# A minibinder for riboflavin kinase, swap by swap

The surface this binder covers on riboflavin kinase from Lodderomyces elongisporus spans several strands, a helix with exposed aliphatic side chains, and loops bearing charged and aromatic residues. The binder has 69 residues and forms two helices joined by a loop.

Target sequence: MTRPETIIPEKPTSPYPIHTTAPIISGFGRGSSELGIPTANIPINAQLNSLPTGIYYGWCKIHPVSDQNDETRTRPDGQLILFNHGNKLQANELVVHPMVMSIGWNPFYQNKEKAAEIHIMSKFERDFYGAELEFIVLGYVRPELDYTTKEALIEDILTDIRISRDILENKEEYTKYKKELE

Starting binder: MPDLTPAEQRIAEEAEEIMWDELPALMAELAAAEGAPQAGGYPRLLRRYLFQKYFREELDEYDRREGRR

Folding the sequences together gives this model.
């Protein structure tokens, strides 16, 4: 299946906006932490689980949990992950950011629940496991697709980011939701 | 607990080694293509691509059995 055309309504339509908060947790298995790239995995809930699998866009903001001390937790693959609860983030990291979210299944690992992963379109210097992520989902980009080459996959991911950022930053009916997180 | 067939269990074990060997490089290629590291990334999508690359037929059978495609 080839990448279908992304259709962006003039304004968010049902079920959007979806405004919620969730803890930032460790993902399944080896991921960006081994590369020093922070990740924003969130637990699935009933509202998010009701969405089709695919790629979504919206706004997000990280909230440190200042009354929590650093702790180490074990990921399902046995790796140790530091939960600092976002307390090392700086002021420029704590603003509202554009984001994309993927919702989908992990084959051979988590058979009962979909996983949600958020790509925050900003540069971060440190992990923030255990912080709270406030986010608003505003629309749908595309379904999951099969890829024969890594280049095609990477190209589609970059396209997801470009389309999402353009809508969020340049379409008034989507940009205005940024203020709901401010 | 999920019930994997013996064949699926062997695939999960083989996949773990592949993920250790290839996922970091694939994530680094994505970060470089984006032009700067950003928070999040796409480890689930990249892992699914690696399953498609090495275990395409088995992944398709698993997805059909589980009703996930």
């Amino acid at each position: 299946m080839t990448r279908p055309e992304t259709i962006i309504p003039e304004k968010p339509t049902s079920p959007y906006p979806i405004h919620t908060t969730a803890p930032i947790i460790s993902g399944f298995g080896r991921g960006s932490s081994e590369l020093g790239i922070p990740t924003a995995n969130i637990p699935i809930n009933a509202q998010l689980n009701s969405l089709p699998t695919g790629i979504y866009y919206g706004w997000c903001k990280i909230h440190p949990v200042s009354d929590q001390n650093d702790e180490t937790r074990t990921r399902p693959d046995g790796q140790l992950i530091l939960f600092n609860h976002g307390n090392k983030l700086q002021a420029n990291e704590l603003v509202v950011h554009p984001m994309v979210m993927s919702i989908g299944w992990n084959p051979f690992y988590q058979n009962k629940e979909k996983a949600a992963e958020i790509h925050i379109m900003s540069k971060f210097e440190r992990d923030f496991y255990g912080a709270e992520l406030e986010f608003i989902v505003l629309g749908y980009v595309r379904p999951e697709l099969d890829y024969t080459t890594k280049e095609a996959l990477i190209e589609d991911i970059l396209t997801d980011i470009r389309i999402s950022r353009d809508i969020l930053e340049n379409k008034e009916e989507y940009t205005k939701y940024k203020k709901e997180l401010e | 607990m999920p019930d994997l067939t013996p064949a699926e269990q062997r695939i999960a074990e083989e996949a773990e080694e592949i993920m250790w060997d290839e996922l970091p490089a694939l994530m680094a290629e994505l970060a470089a293509a984006e032009g700067a590291p950003q928070a999040g990334g796409y480890p689930r999508l990249l892992r699914r691509y690696l399953f498609q690359k090495y275990f395409r037929e088995e992944l398709d059978e698993y997805d059909r059995r589980e009703g996930r495609r």

All structures and binding outcomes here are computational predictions, and none was measured. Each trial alters the parent, the best design so far, and is compared with it. A swap is carried forward only when the variant is favored.

## Trial 1: M1Q

What does M1Q do at the binder's N-terminus?

The calculation is indifferent, so Met1 stays. Methionine only grazes target Lys112, whereas glutamine lies against target Gln110 and hydrogen-bonds to it. A bond made by a presumably mobile chain end may be worth little more than a bond to water.

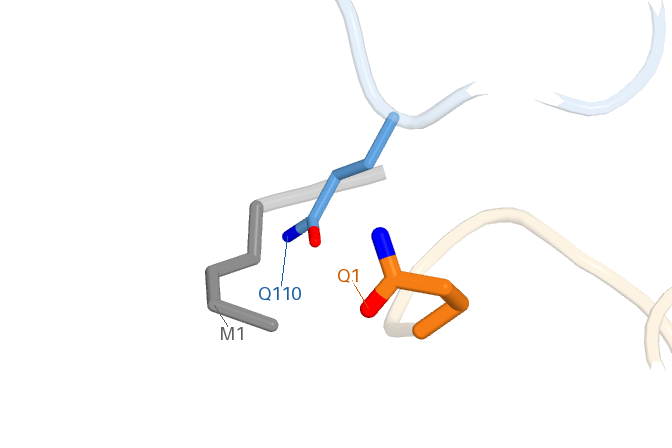
M1Q beside target Gln110, with the old binder overlaid on the new pose, the old side chain gray, the new one orange and the target residue blue. Dashes in these pictures mark polar contacts in a single prediction; a bond that most other predictions lack is treated as absent in the text.

## Trial 2: I18K and E58L

How does the design fare with I18K in the first helix and E58L in the second?

The pair is favored by the calculation and enters the parent. Neither new side chain holds a steady contact with the target; previously, Ile18 had none and Glu58 only brushed target Phe108.

The pose shifts, however. Target Phe108 exchanges binder Leu4, Glu8 and Ile11 for Glu16, binder Glu17 forms a salt bridge with target Arg30, and binder Trp20 meets target Gly29. The benefit may come from this repositioning, and neither swap can be credited alone.

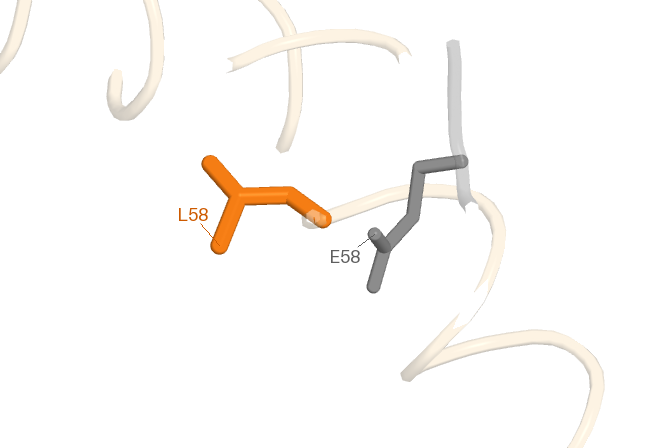
E58L, with the old binder overlaid on the new pose and no target residue near enough to draw.

## Trial 3: R44D

What follows when R44D reverses a charge early in the second helix?

The swap is disfavored. Arg44 rests against target Gly104, hydrogen-bonds to Ser102 and the Trp105 backbone, and forms a salt bridge with Glu144. Aspartate loses these contacts. Its backbone still bonds to target Glu117, but its carboxylate now sits near that glutamate's negative charge, making repulsion a likely cause.

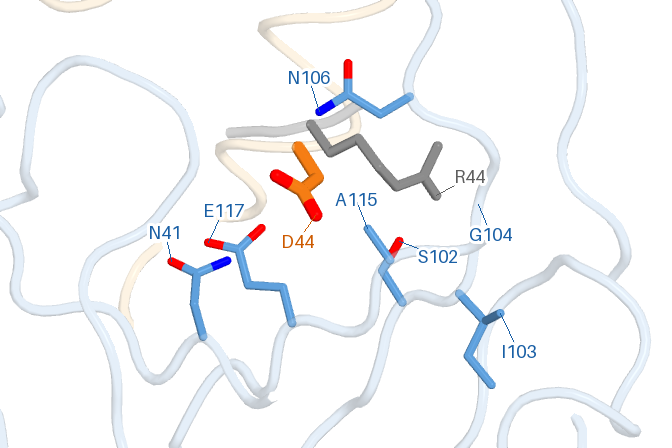
R44D among target Ser102, Gly104, Asn106 and Glu117.

## Trial 4: G41R

How does the binder's connecting loop respond to G41R?

The computed result is about level, and Gly41 remains. Glycine makes only glancing contact with target His119, and arginine merely skims Ile37, Thr39 and His119. There seems to be room for a long side chain, but it finds no firm partner.

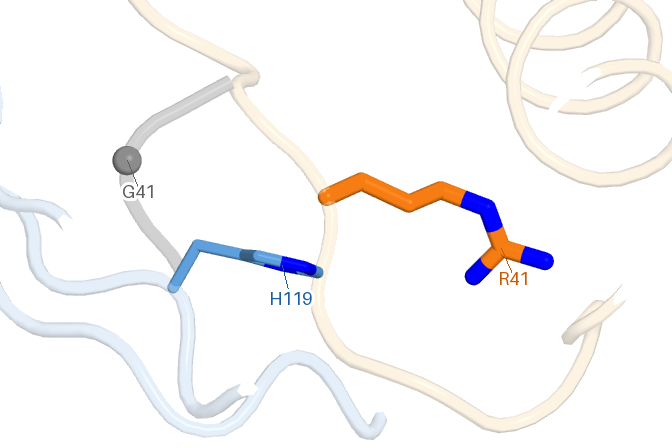
G41R near target His119, with the old binder superimposed on the new pose.

## Trial 5: R48H

What is the effect of R48H in the second helix?

The calculation has no real preference, so Arg48 is retained. Arginine forms salt bridges with target Glu144 and Asp146, while histidine offers a hydrogen bond to Asp146. That polar contact may suffice, or gains elsewhere, including a salt bridge from binder Glu16 to target Arg30, may compensate.

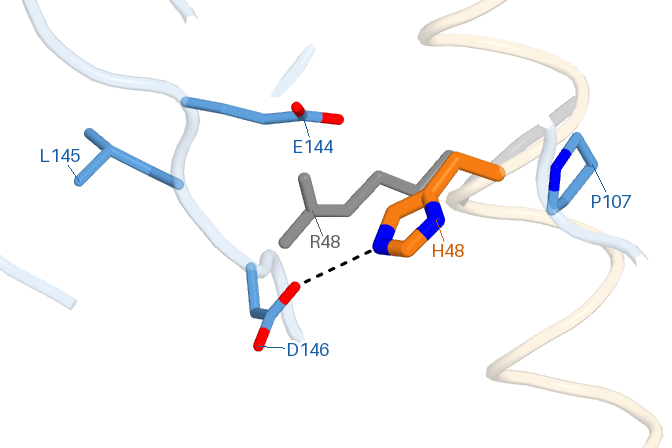
R48H with target Pro107, Glu144, Leu145 and Asp146.

## Trial 6: E34M

What comes of E34M at the end of the binder's first helix?

It is slightly favored, and Met34 joins the parent. The glutamate scarcely reaches target Leu158, whereas methionine settles against His119, Leu158 and Ile161. A flexible, nonpolar side chain probably suits this largely hydrophobic patch better than a carboxylate, which is costly to strip of water.

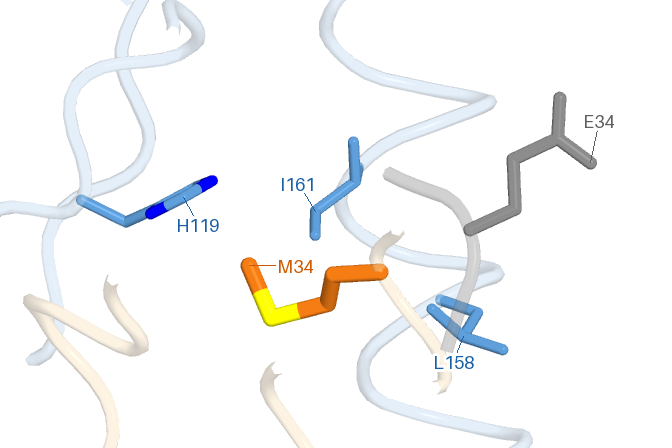
E34M beside target His119, Leu158 and Ile161, with the old binder overlaid on the new pose.

## Trial 7: L30Y

One helical turn earlier, how does L30Y compare with the parent?

The calculation disfavors it. Leu30 lies against target Ile154 and Ile157; tyrosine keeps both and also reaches Ile37. Meanwhile, target Arg30 loses its salt bridge to binder Glu17 and its contact with binder Trp20. Accommodating the larger ring may disturb the rest of the helix, so extra local contact need not help overall.

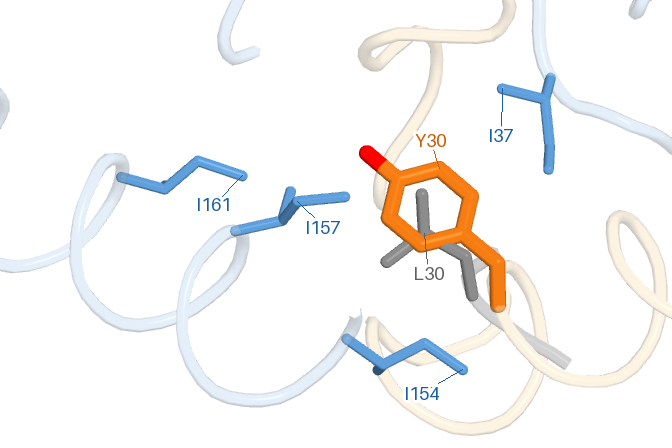
L30Y among target Ile37, Ile154, Ile157 and Ile161.

## Trial 8: Y42F

What happens when Y42F removes a hydroxyl from the connecting loop?

The variant is slightly favored and becomes the parent. Phenylalanine preserves tyrosine's contacts with target His119, Ile157 and Ile161 and adds Val100. These surroundings are mostly nonpolar, so a plain ring plausibly fits more comfortably than one whose hydroxyl needs a partner.

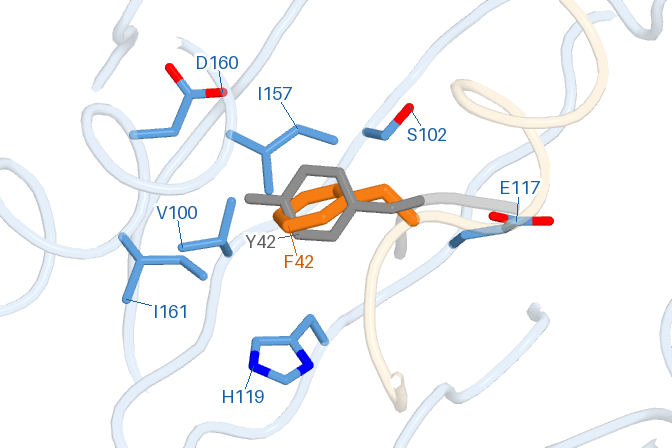
Y42F with target Val100, His119, Ile157 and Ile161.

## Trial 9: L46Q

Where does L46Q, in the second helix, leave the design?

It is disfavored by the calculation. Leu46 presses against target Leu153, which glutamine hardly contacts. Nearby, binder Met34 parts from target Leu158 and binder Phe42 from target Ile161. The leucine appears to support a wider hydrophobic cluster that a polar amide cannot hold together as well.

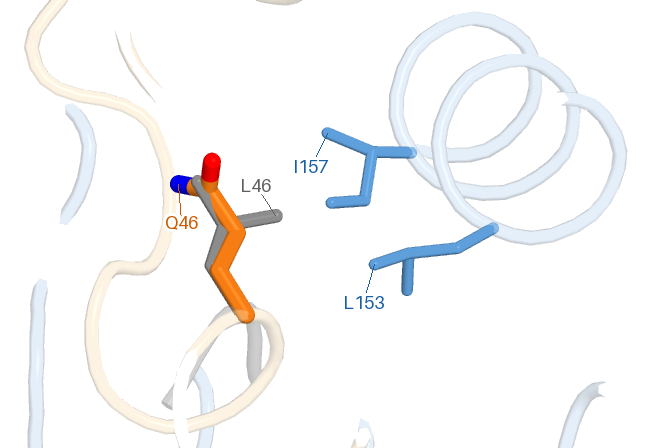
L46Q facing target Leu153 and Ile157.

## Trial 10: E29Q and Y49S

What do E29Q in the first helix and Y49S in the second do together?

The calculation disfavors the pair. Binder Glu29 has a salt bridge to target Lys150; glutamine instead hydrogen-bonds to Glu151 and touches Ile154. Binder Tyr49 spreads across target Tyr147, Thr149, Lys150 and Leu153 and bonds to the Lys150 backbone, but serine retains only Leu153. The pose also moves. Losing the ring's broad footprint is a plausible cost, though it cannot be separated from losing the charge.

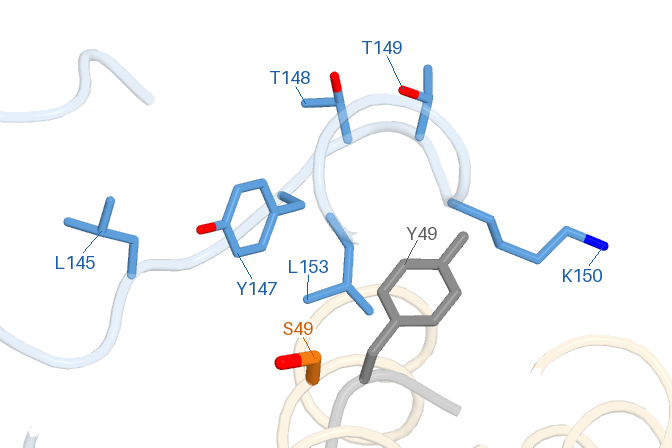
Y49S beside target Tyr147, Thr149, Lys150 and Leu153.

## Trial 11: P43S

How does P43S play out at the start of the second helix?

This swap is favored, and Ser43 is carried forward. Proline sits against target Thr39 and Glu117. Serine contacts and hydrogen-bonds to the target's Glu34, while its backbone bonds to target Glu117. Unlike proline, serine has a backbone NH to donate, so either that group or its hydroxyl could account for the gain at this acidic spot.

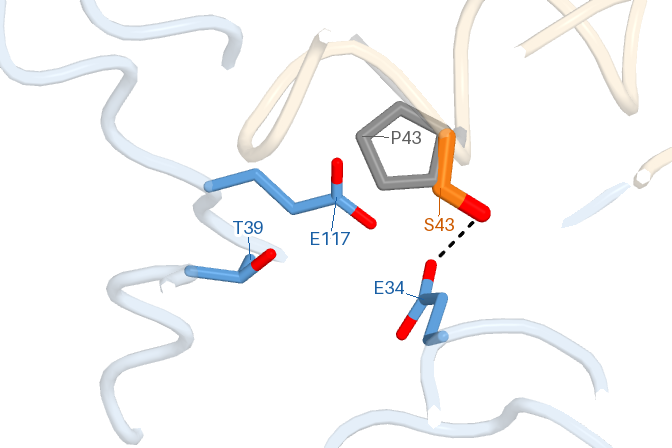
P43S with target Glu34, Thr39 and Glu117.

## Trial 12: L45N

What results when L45N places an amide in the second helix?

The calculation rates the two designs about equally, and Leu45 stays. Leucine touches target Ile55, Ser102, Glu144 and Ile157, contacts that asparagine trades for a hydrogen bond to Ser102. Because the site mixes polar and nonpolar groups, the bond may offset the lost packing.

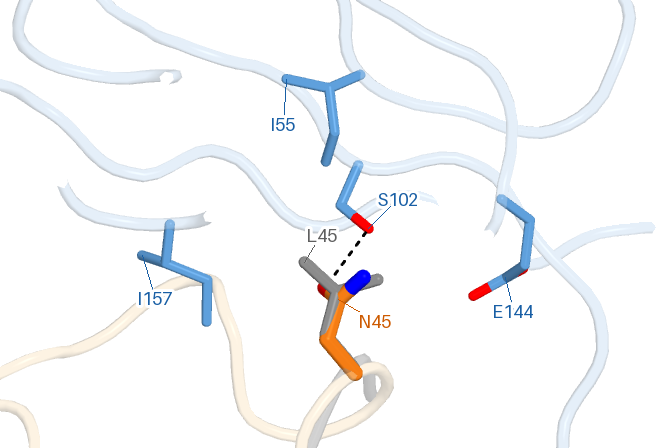
L45N among target Ile55, Ser102, Glu144 and Ile157.

## Trial 13: E29W and G41T

What is the verdict on E29W in the first helix combined with G41T in the loop?

Together they are disfavored. Trp29 contacts target Lys150, Glu151 and Ile154 but gives up glutamate's salt bridge to Lys150. Thr41 turns glycine's faint contacts into firmer ones with target Thr39, Ile118 and His119, including a hydrogen bond to the histidine.

Farther away, the salt bridge between binder Glu17 and target Arg30 disappears. This trial and trial 10 both replace binder Glu29 and are both disfavored, which hints that its charge matters, but neither isolates it.

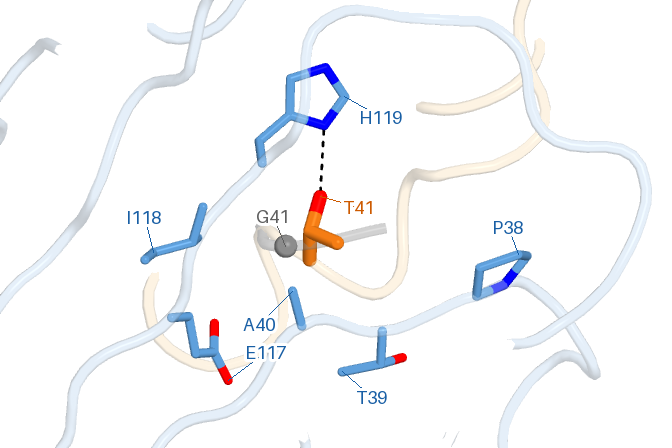
G41T near target Thr39, Ile118 and His119.

## Trial 14: G40A

What does the methyl group added by G40A do in the connecting loop?

It makes little computed difference, so the parent keeps Gly40. The glycine backbone hydrogen-bonds to target His119, whereas alanine leans on target Thr39 instead. One modest interaction seems to stand in for another.

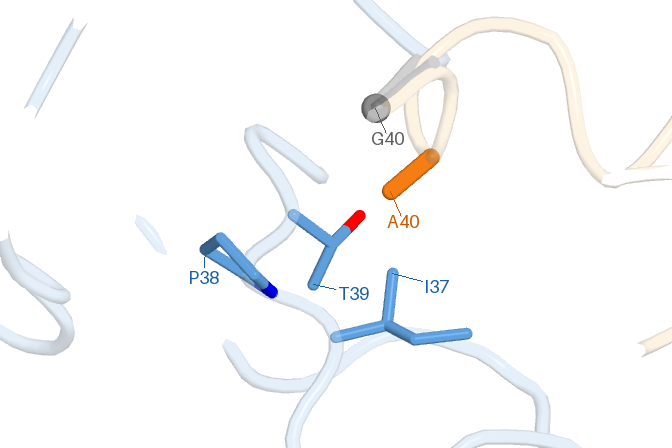
G40A alongside target Ile37, Pro38 and Thr39.

## Trial 15: R48Y

How does the second helix take to R48Y?

The swap is neither favored nor disfavored, and Arg48 stays. Like histidine, tyrosine replaces the salt bridges to target Glu144 and Asp146 with a hydrogen bond to Asp146. The two results suggest that a positive charge is optional here, at least when a polar contact remains.

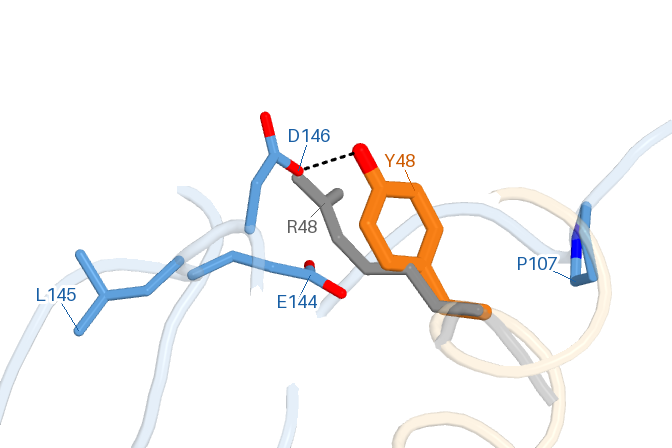
R48Y with target Pro107, Glu144, Leu145 and Asp146.

## Trial 16: S43A

What happens when S43A takes the hydroxyl off binder Ser43?

The calculation finds a near tie, leaving serine in place. Alanine loses the hydrogen bond to target Glu34 but still touches that residue and keeps the backbone bond to target Glu117. The earlier gain from P43S therefore probably owes more to freeing the backbone NH than to adding a hydroxyl.

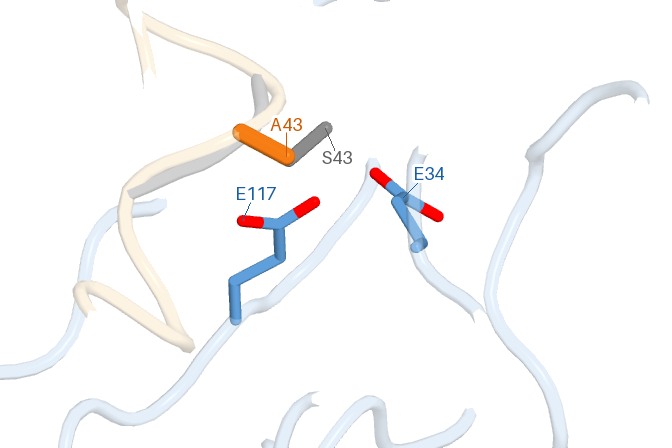
S43A beside target Glu34 and Glu117.

## Trial 17: L45Y

How does L45Y fare opposite the target's strands?

It is slightly disfavored. Tyrosine retains leucine's contacts with target Ile55, Ser102 and Glu144 and adds a hydrogen bond to the Gly54 backbone, but loses Ile157. Since polar asparagine is tolerated here, the ring's bulk is a likelier problem than its hydroxyl.

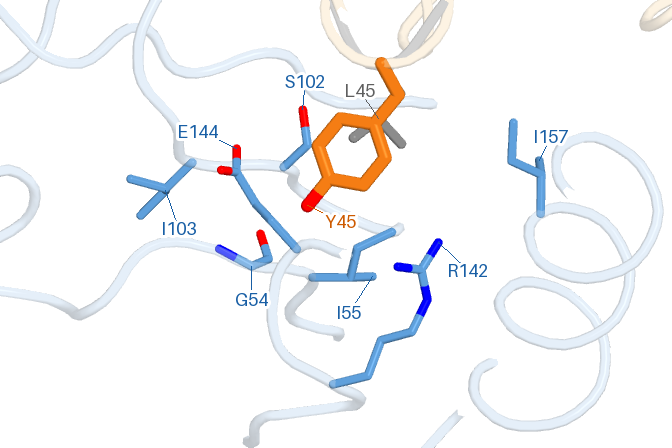
L45Y among target Gly54, Ile55, Ser102, Glu144 and Ile157.

## Trial 18: R44Y

What does R44Y do near the start of the second helix?

The computed outcome is essentially unchanged, and Arg44 is kept. Tyrosine forfeits the salt bridge to target Glu144 and the bond to the Trp105 backbone, but lies against Asn106, Ala115 and Glu117 and preserves the backbone bond to Glu117. Arginine thus appears replaceable. Aspartate probably suffers from its negative charge, and perhaps from its short reach.

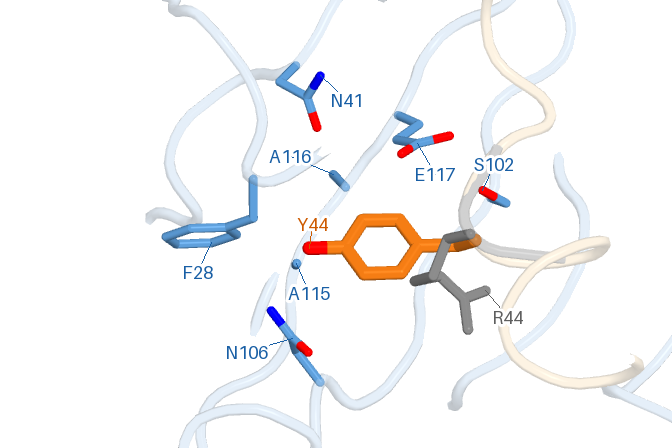
R44Y with target Asn106, Ala115 and Glu117.

## What the target wants from a binder

The best design overall carries I18K, E34M, Y42F, P43S and E58L. The calculation favors it over the start by a wide margin and predicts its interface with confidence.

Final binder: MPDLTPAEQRIAEEAEEKMWDELPALMAELAAAMGAPQAGGFSRLLRRYLFQKYFRELLDEYDRREGRR

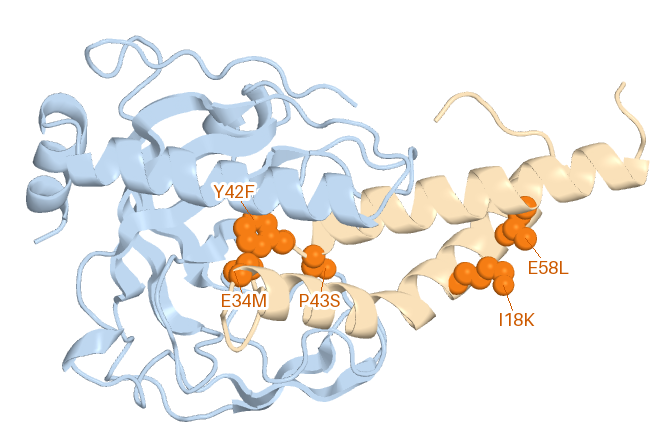
The final complex, with the target pale blue, the binder pale orange and side chains that differ from the start shown as orange spheres.

The predictions favor nonpolar side chains against the target helix running from Leu153 to Ile161: leucines at binder positions 30 and 46, methionine at 34 and phenylalanine at 42. Beside them, binder Glu29 and Tyr49 engage target Lys150 and look worth keeping, although the evidence comes only from paired swaps.

Near target Glu117, they favor a small residue with a free backbone NH at binder position 43, either serine or alanine, followed by arginine or tyrosine at 44. Leucine or asparagine serves at 45, and position 48 accepts arginine, histidine or tyrosine, each reaching target Asp146. In the modelled pose, binder Glu16, Glu17 and Trp20 also gather around target Arg30.

The calculation argues against a negative charge at binder position 44, proline at 43, a polar amide at 46, and tyrosine's bulk at 30 or, more mildly, at 45. The single swaps tried at positions 1, 40 and 41 bring no predicted gain.